# Mutations in a minibinder against a bacterial ACT domain-containing protein

The starting design was an 84-residue helical minibinder that sat against a loop and the adjoining strand of a bacterial ACT domain-containing protein. All structures and effects described here were predicted, and none came from measurement.

Target sequence, possibly one domain of the protein: MTRALRFSRVPGSFAISRLAAHAAVPEWALRGLFFSVTSTGEELSIVCAGAQVPAEIVHENGWACLKLHGPFPFSETGILASFVRPLSERAIPIFAVSTFDTDYVLVKEEWVEKAVQALREAGHEEAQGQNP

Starting binder: MSERERLRRRFLRLLRRAHRETRRRIRRARRRGKRVDEAEAREWLDYYESLAASVERNPISVSQYRSGMRAVRRRQRAIAAALR

Predicted structure:
Amino acid sequence: MTRALRFSRVPGSFAISRLAAHAAVPEWALRGLFFSVTSTGEELSIVCAGAQVPAEIVHENGWACLKLHGPFPFSETGILASFVRPLSERAIPIFAVSTFDTDYVLVKEEWVEKAVQALREAGHEEAQGQNP
Amino acid sequence: MSERERLRRRFLRLLRRAHRETRRRIRRARRRGKRVDEAEAREWLDYYESLAASVERNPISVSQYRSGMRAVRRRQRAIAAALR
Repeated sequence: MTRALRFSRVPGSFAISRLAAHAAVPEWALRGLFFSVTSTGEELSIVCAGAQVPAEIVHENGWACLKLHGPFPFSETGILASFVRPLSERAIPIFAVSTFDTDYVLVKEEWVEKAVQALREAGHEEAQGQNP
Repeated sequence: MSERERLRRRFLRLLRRAHRETRRRIRRARRRGKRVDEAEAREWLDYYESLAASVERNPISVSQYRSGMRAVRRRQRAIAAALR
């Protein structure tokens, strides 16, 4: 049973940064409406607006962010998998961030039109505006 | 060539020099019998390699290149101190 998912583009251009595991979370990572910080004991991984990342930080710029419209109960399986499968089938690289309510999937900006087309062909719907 | 592109190339040259200098300092420390934390030494070299790849792929502003080069020079001083 394939569920049609609704998604939208989060405004902005994002970067994914790698810092040392013991690094303190820098203030520039915490600016803006969307950011994600993951510490694993082997790295400090940060998603944030790309313009604020200092040049001496190892990072990849140029990511578009697609937000799935949740919330989804934890008991509902296959949500992220069904969303990213059409991207994987077209060899579109992704970076995924999960939250309590939903998932966000980052794709390189150069791929975003192809990604959106693949998602629509799989039956998913791009929303035009967001209810704040 | 634009000022931004000129600074990007300069930053890449700095990173390549920093990588070579760090390798030489590690070798010199080993010849002196200093214990070298191999994981830490690998992380230092990996940083320069990863940052160079990042700089090649990610255009940034003129001011960011300048501040980045200052930060890399500061890092080189810290590594030199750690290997004294």

On the binder's second helix, Y47 hydrogen-bonded to the backbone of target E56, S50 rested on target V58, and L51 lay against both. Further along, binder S54 hydrogen-bonded to the backbone of target H59, and binder R57 formed a salt bridge with target E60.

In the binder loop that followed, N58 bonded to the target strand's backbone at H59 and N61, and I60 touched target A55. From the binder's third helix, Q64 bonded to the backbone of target V53, and A71 lay against target E56.

## Y to F at position 47

Binder Y47 hydrogen-bonded to the backbone of E56 in the target loop. The mutant was predicted to bind more weakly than the starting design and could not be placed reliably on the target. Phenylalanine keeps the ring but lacks the hydroxyl, which suggests that the hydrogen bond helped anchor the helix.

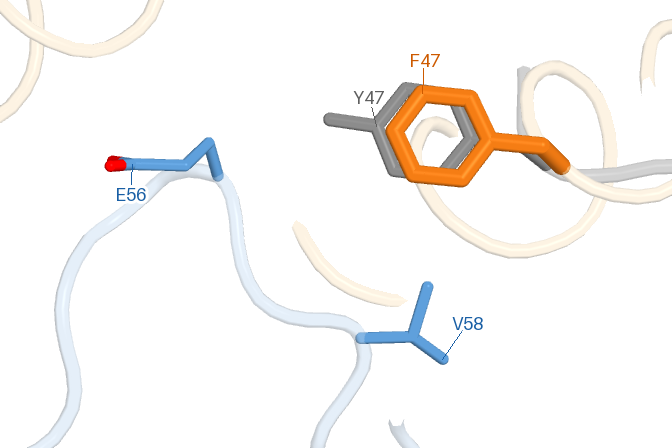
Y to F at position 47, with the old side chain gray, the new one orange, and target E56 and V58 blue. Only one of the repeated predictions is pictured each time, with dashes for its possible hydrogen bonds; the text counts only contacts that most of the models share.

## N to E at position 58

Binder N58 bonded to the backbone of target H59 and N61 and leaned on target E60 and N61. With glutamate, the modelled interaction got weaker, and no dependable binding arrangement emerged. An amide can both donate and accept hydrogen bonds, whereas a carboxylate only accepts, so glutamate was probably a poorer partner for the strand.

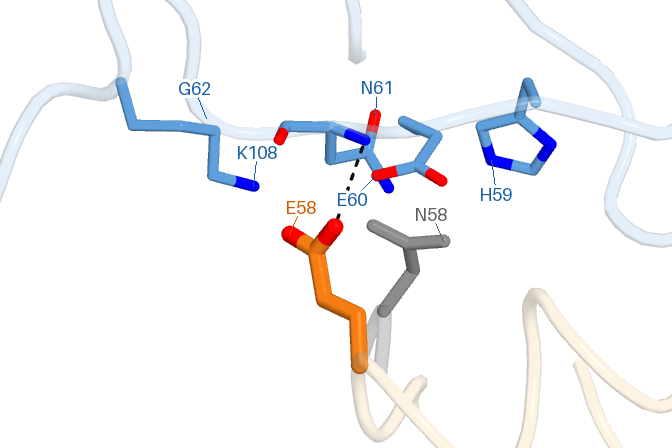
N to E at position 58, beside target H59, E60 and N61.

## S to M at position 50

Binder S50 rested on target V58. The mutant was predicted to bind more tightly and became the current lead. M50 kept that contact and also reached target R18. Its longer, nonpolar side chain probably covered more of the valine and the arginine's hydrocarbon stem.

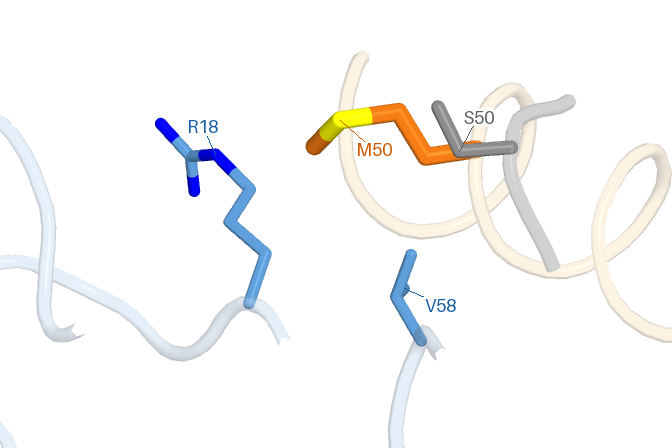
S to M at position 50, with target R18 and V58.

## E to D at position 43, R to V at position 57, N to L at position 58

In the current lead, binder E43 and R57 formed salt bridges with target R18 and E60, respectively, while binder N58 held the target strand's backbone. Predicted binding was much weaker, and the mutant's placement was uncertain. Valine and leucine cannot make the polar side-chain contacts they replaced, and aspartate has less reach than glutamate, but the share of each mutation could not be separated.

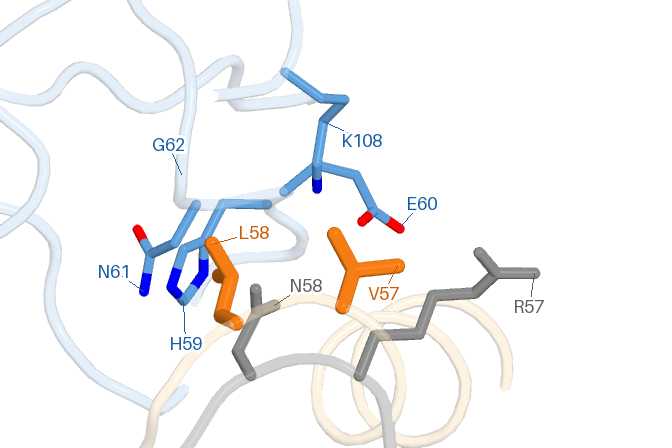
R to V at position 57 and N to L at position 58, laid onto the earlier design's pose near target H59, E60 and N61.

## E to Q at position 43

Binder E43, on the second helix, paired with target R18. The modelled interface deteriorated with glutamine. Q43 made no lasting target contact, and target V58 lost its contact with binder S54 while gaining one with binder Y47. Glutamine is about the size of glutamate, so the missing charge was the likely cause.

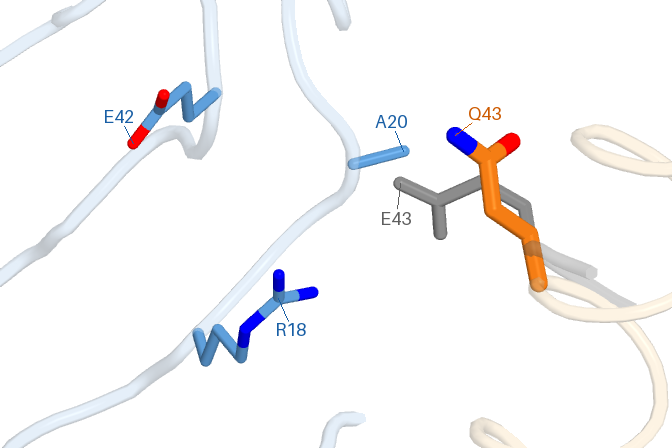
E to Q at position 43, near target R18, A20 and E42.

## L to W at position 51

Binder L51 lay against target E56 and V58. The mutant was predicted to bind worse than the current lead and had no well-defined position on the target. The bulky indole may not have fitted the space that leucine filled against the loop.

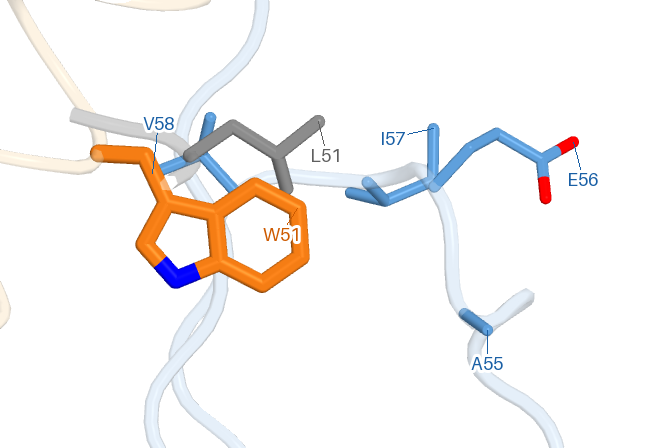
L to W at position 51, facing target A55 through V58.

## E to P at position 43

This mutation replaced the binder glutamate that bridged to target R18. Predicted binding was weaker, and P43 had no stable contact with the target. As with glutamine, losing the salt bridge probably mattered, and proline may also have strained the helix.

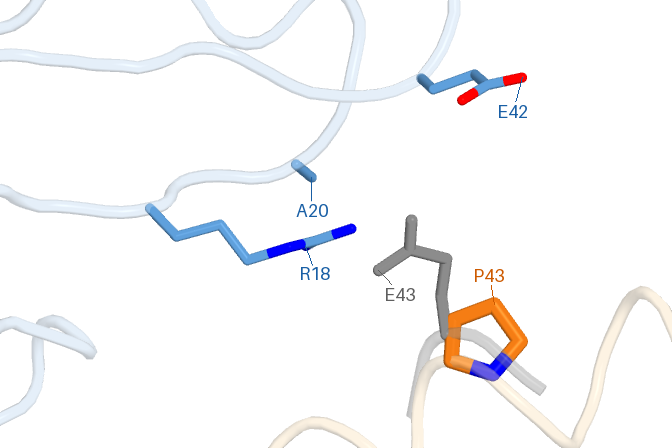
E to P at position 43, with target R18, A20 and E42.

## I to Q at position 60

I60, in the binder loop, touched target A55. The modelled interaction got stronger, and this mutant, which also carried M50, became the current lead. Q60 still touched target A55, and binder Q64 regained the bond to the backbone of target V53 seen in the starting design. A flexible, polar residue may have let the loop and third helix settle more favorably.

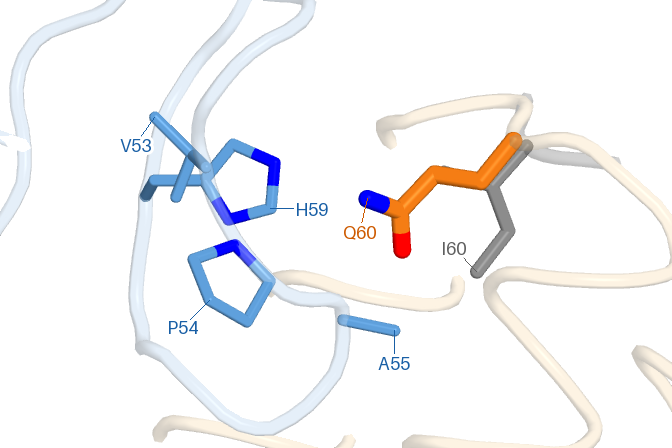
I to Q at position 60, near target V53, P54, A55 and H59.

## N to D at position 58

Binder N58 bonded to the target backbone at H59 and N61. The mutant was predicted to bind more weakly. D58 kept the bond to target N61 but lost that to H59. Binder R57 also lost its salt bridge to target E60, and binder Q64 its bond to target V53. Aspartate has nearly asparagine's shape, so this again pointed to a need for a hydrogen-bond donor, or to repulsion by target E60.

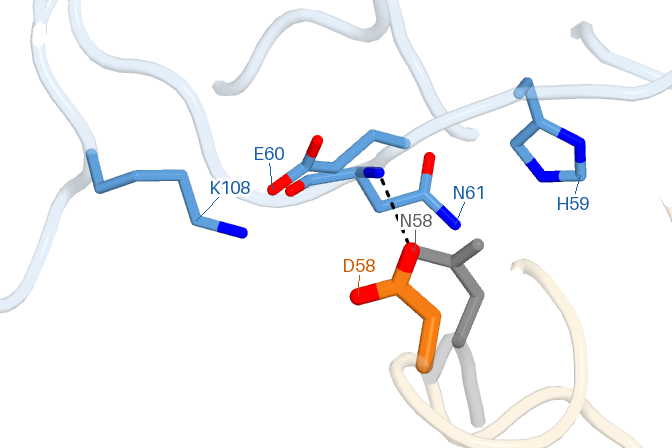
N to D at position 58, beside target H59, E60, N61 and K108.

## A to E at position 81

A81, late in the binder's third helix, had no regular contact with the target. Predicted binding was essentially unchanged, and the mutation was not kept. E81 did not engage the target either, probably being too distant to matter, although binder Y47 picked up a contact with target V58.

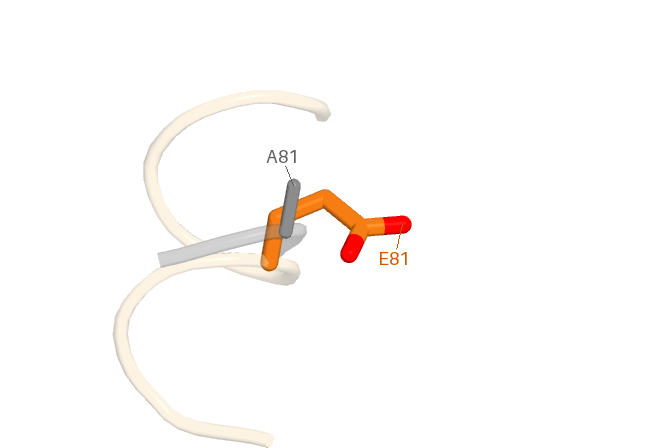
A to E at position 81, with no target residue close enough to draw.

## Q to Y at position 64

Binder Q64 hydrogen-bonded to the backbone of target V53. The modelled interface deteriorated sharply, leaving no trustworthy arrangement of the complex. Tyrosine was perhaps too long and rigid to make that bond without crowding the target loop.

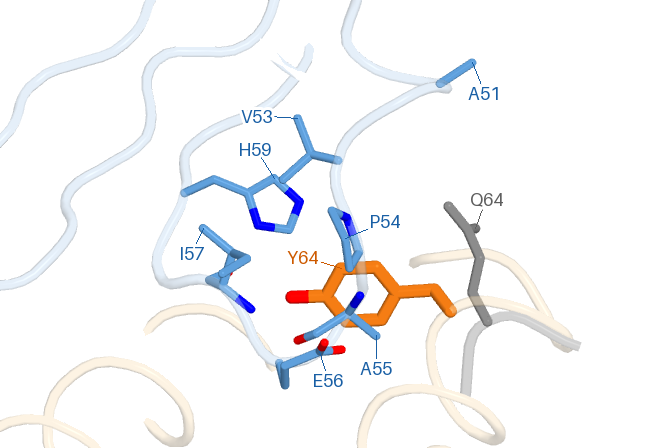
Q to Y at position 64, laid onto the earlier design's pose near target A51, V53, P54 and A55.

## G to W at position 68

G68, on the binder's third helix, only grazed target A55 and E56. The mutant was predicted to bind far worse, and its position on the target was unresolved. Glycine's lack of a side chain probably allowed a close approach that tryptophan blocked.

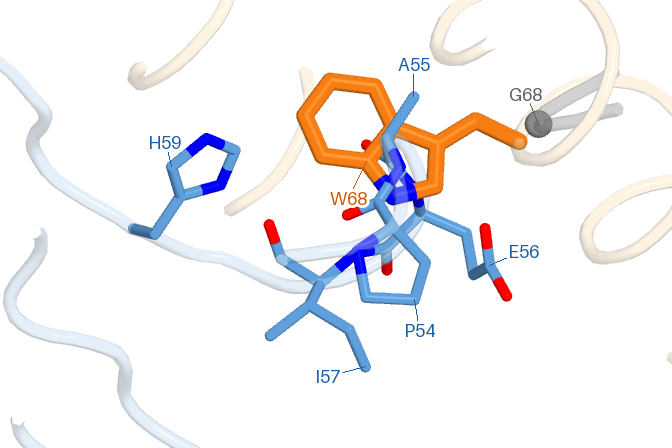
G to W at position 68, laid onto the earlier design's pose near target P54 through I57.

## L to T at position 51

Binder L51 spanned target E56 and V58. With threonine, the modelled interaction got much weaker. T51 reached only target E56, and binder M50, S54 and N58 lost their packing against target R18, V58 and E60, respectively. New contacts from binder F11 to target E56 and from binder S54 to target H59 did not compensate. The smaller, polar side chain likely left the middle of the interface underfilled.

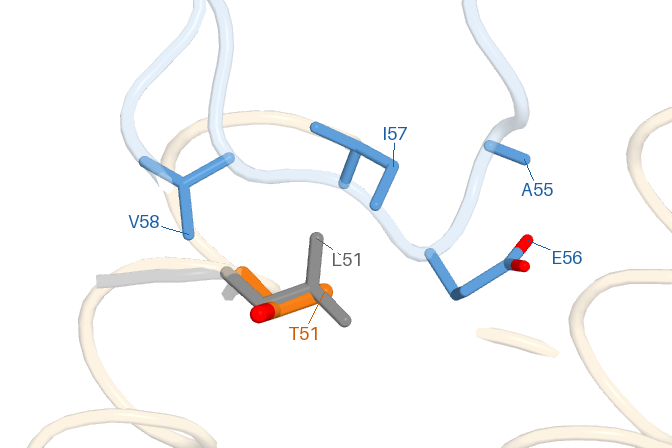
L to T at position 51, facing target A55 through V58.

## F to G at position 11, M to A at position 50, R to W at position 57

Binder F11, on the first helix, touched target A55. Binder M50 covered target R18 and V58, and binder R57 paired with target E60. Predicted binding was far weaker, with no reliable placement. Stripping away nonpolar surface and a complementary charge could both have contributed, but no single mutation could be blamed.

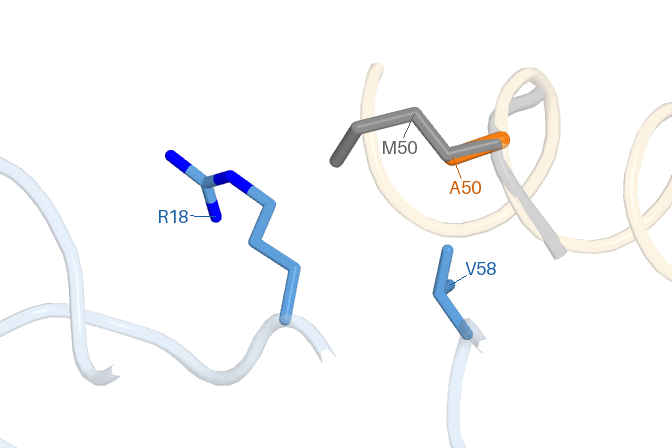
M to A at position 50, with target R18 and V58.

## S to D at position 54, R to Y at position 57, V to F at position 72

Binder S54 touched target V58 and bonded to the backbone of target H59. Binder R57 bridged to target E60, and binder V72 just brushed target E56. The mutant was predicted to bind much more weakly, and its contacts could not be assigned with confidence. Adding an acid while removing a base near target E60 may have been unfavorable, though the added bulk could also have mattered.

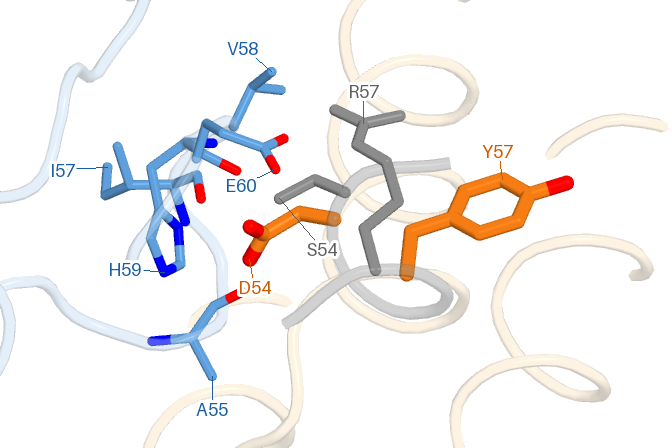
S to D at position 54 and R to Y at position 57, laid onto the earlier design's pose near target V58, H59 and E60.

## S to P at position 54

Binder S54 sat against target V58 and bonded to the backbone of target H59. The modelled interface deteriorated. P54 only skimmed target H59 and E60. Proline cannot donate a hydrogen bond and tends to bend helices, and either property could explain the loss.

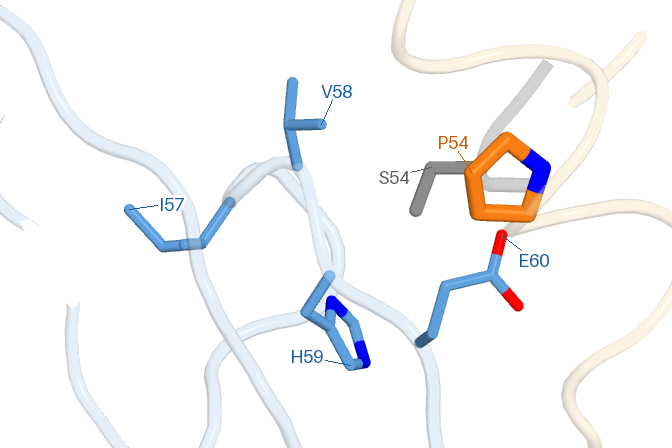
S to P at position 54, beside target I57 through E60.

## L to I at position 51

In the current lead, binder L51 pressed against target E56 and V58. The mutant was predicted to bind far worse and found no convincing placement. Isoleucine matches leucine in size and hydrophobicity but, like threonine, branches next to the backbone. Together with the tryptophan result, this suggested that the site depended on leucine's particular shape.

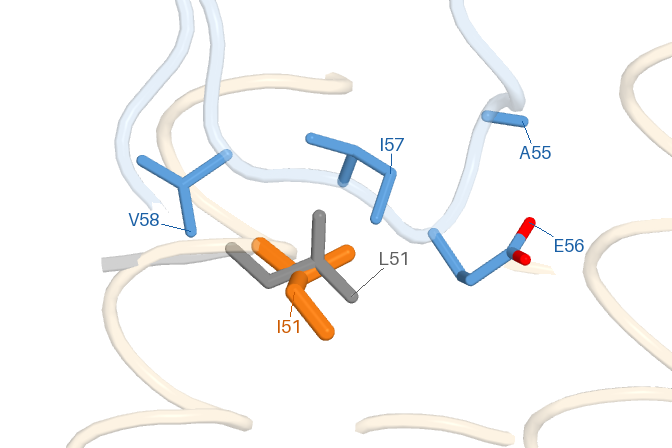
L to I at position 51, facing target A55 through V58.

## W to R at position 44, A to V at position 52, Q to H at position 64

Binder W44 and A52, on the second helix, had no persistent target contacts, while binder Q64 bonded to the backbone of target V53. The modelled interface improved, and all three mutations entered the current lead. H64 kept the backbone bond, perhaps because histidine is more compact than tyrosine, and R44 and V52 still did not engage the target. The contacts did not explain the gain or show which mutation produced it.

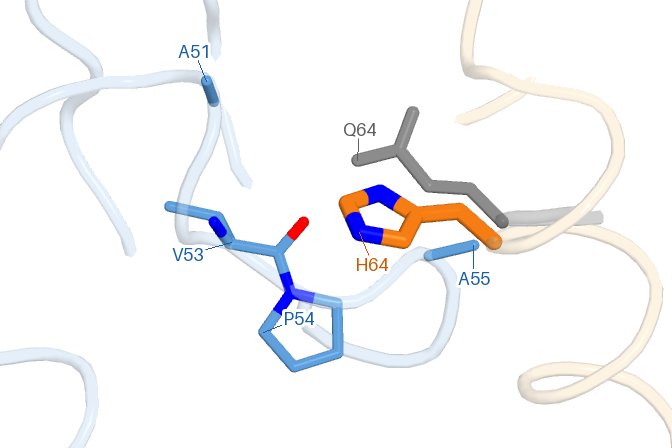
Q to H at position 64, near target A51, V53, P54 and A55.

## P to R at position 59

P59, in the binder loop, made only glancing contact with target N61. The mutant was predicted to bind more tightly and became the current lead. R59 itself still only grazed that residue, but its neighbors' contacts changed. Binder N58 gained a further hydrogen bond to target H59, binder Q60 bonded to the backbone of target V53, and binder H64 moved its backbone bond from target V53 to A51. Removing the rigid proline may have freed the loop to fit more closely.

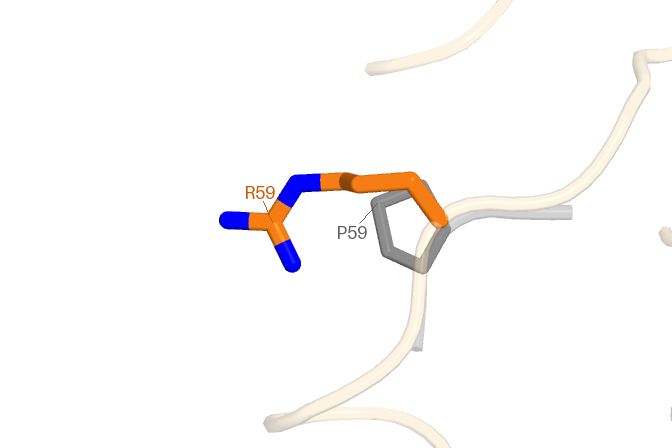
P to R at position 59, with no target residue close enough to draw.

## The resulting design and what the target wants

The best design carried W to R at position 44, S to M at position 50, A to V at position 52, P to R at position 59, I to Q at position 60, and Q to H at position 64. It was predicted to bind far more tightly than the starting design, with a confidently modelled interface.

Final binder: MSERERLRRRFLRLLRRAHRETRRRIRRARRRGKRVDEAEARERLDYYEMLVASVERNRQSVSHYRSGMRAVRRRQRAIAAALR

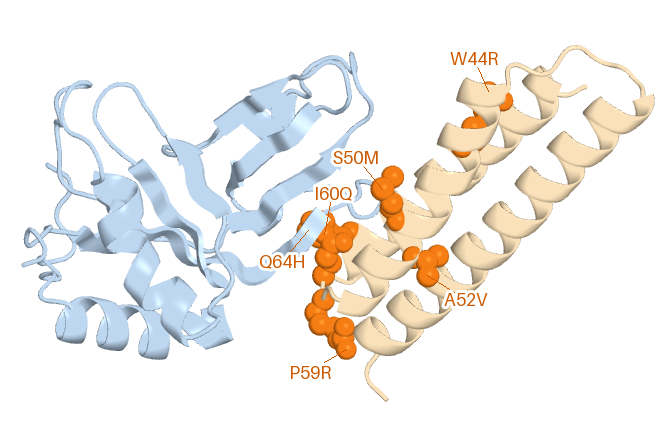
The whole final complex, with the target pale blue, the binder pale orange, and side chains that differ from the start as orange spheres.

The predictions favored a binder that combined closely fitted nonpolar packing around target V58 with hydrogen bonds to the target's backbone. On the binder, the packing called for leucine at position 51 and a long nonpolar side chain such as methionine at position 50. The backbone bonds came from tyrosine at position 47, serine at position 54 and asparagine at position 58, supported by glutamine at position 60 and histidine or glutamine at position 64. Glutamate at binder position 43 complemented target R18, and arginine at binder position 57 complemented target E60, although that arginine was never mutated alone. Arginine was also preferred to proline at binder position 59, probably through its effect on the loop.

The predictions disfavored removing the binder's hydroxyl at position 47 or its charge at position 43, placing an acid at position 58, and putting proline at positions 43 or 54 of the second helix. The largest predicted losses from single mutations came from big aromatic side chains at binder positions 64 and 68, and from threonine or even isoleucine in place of binder L51.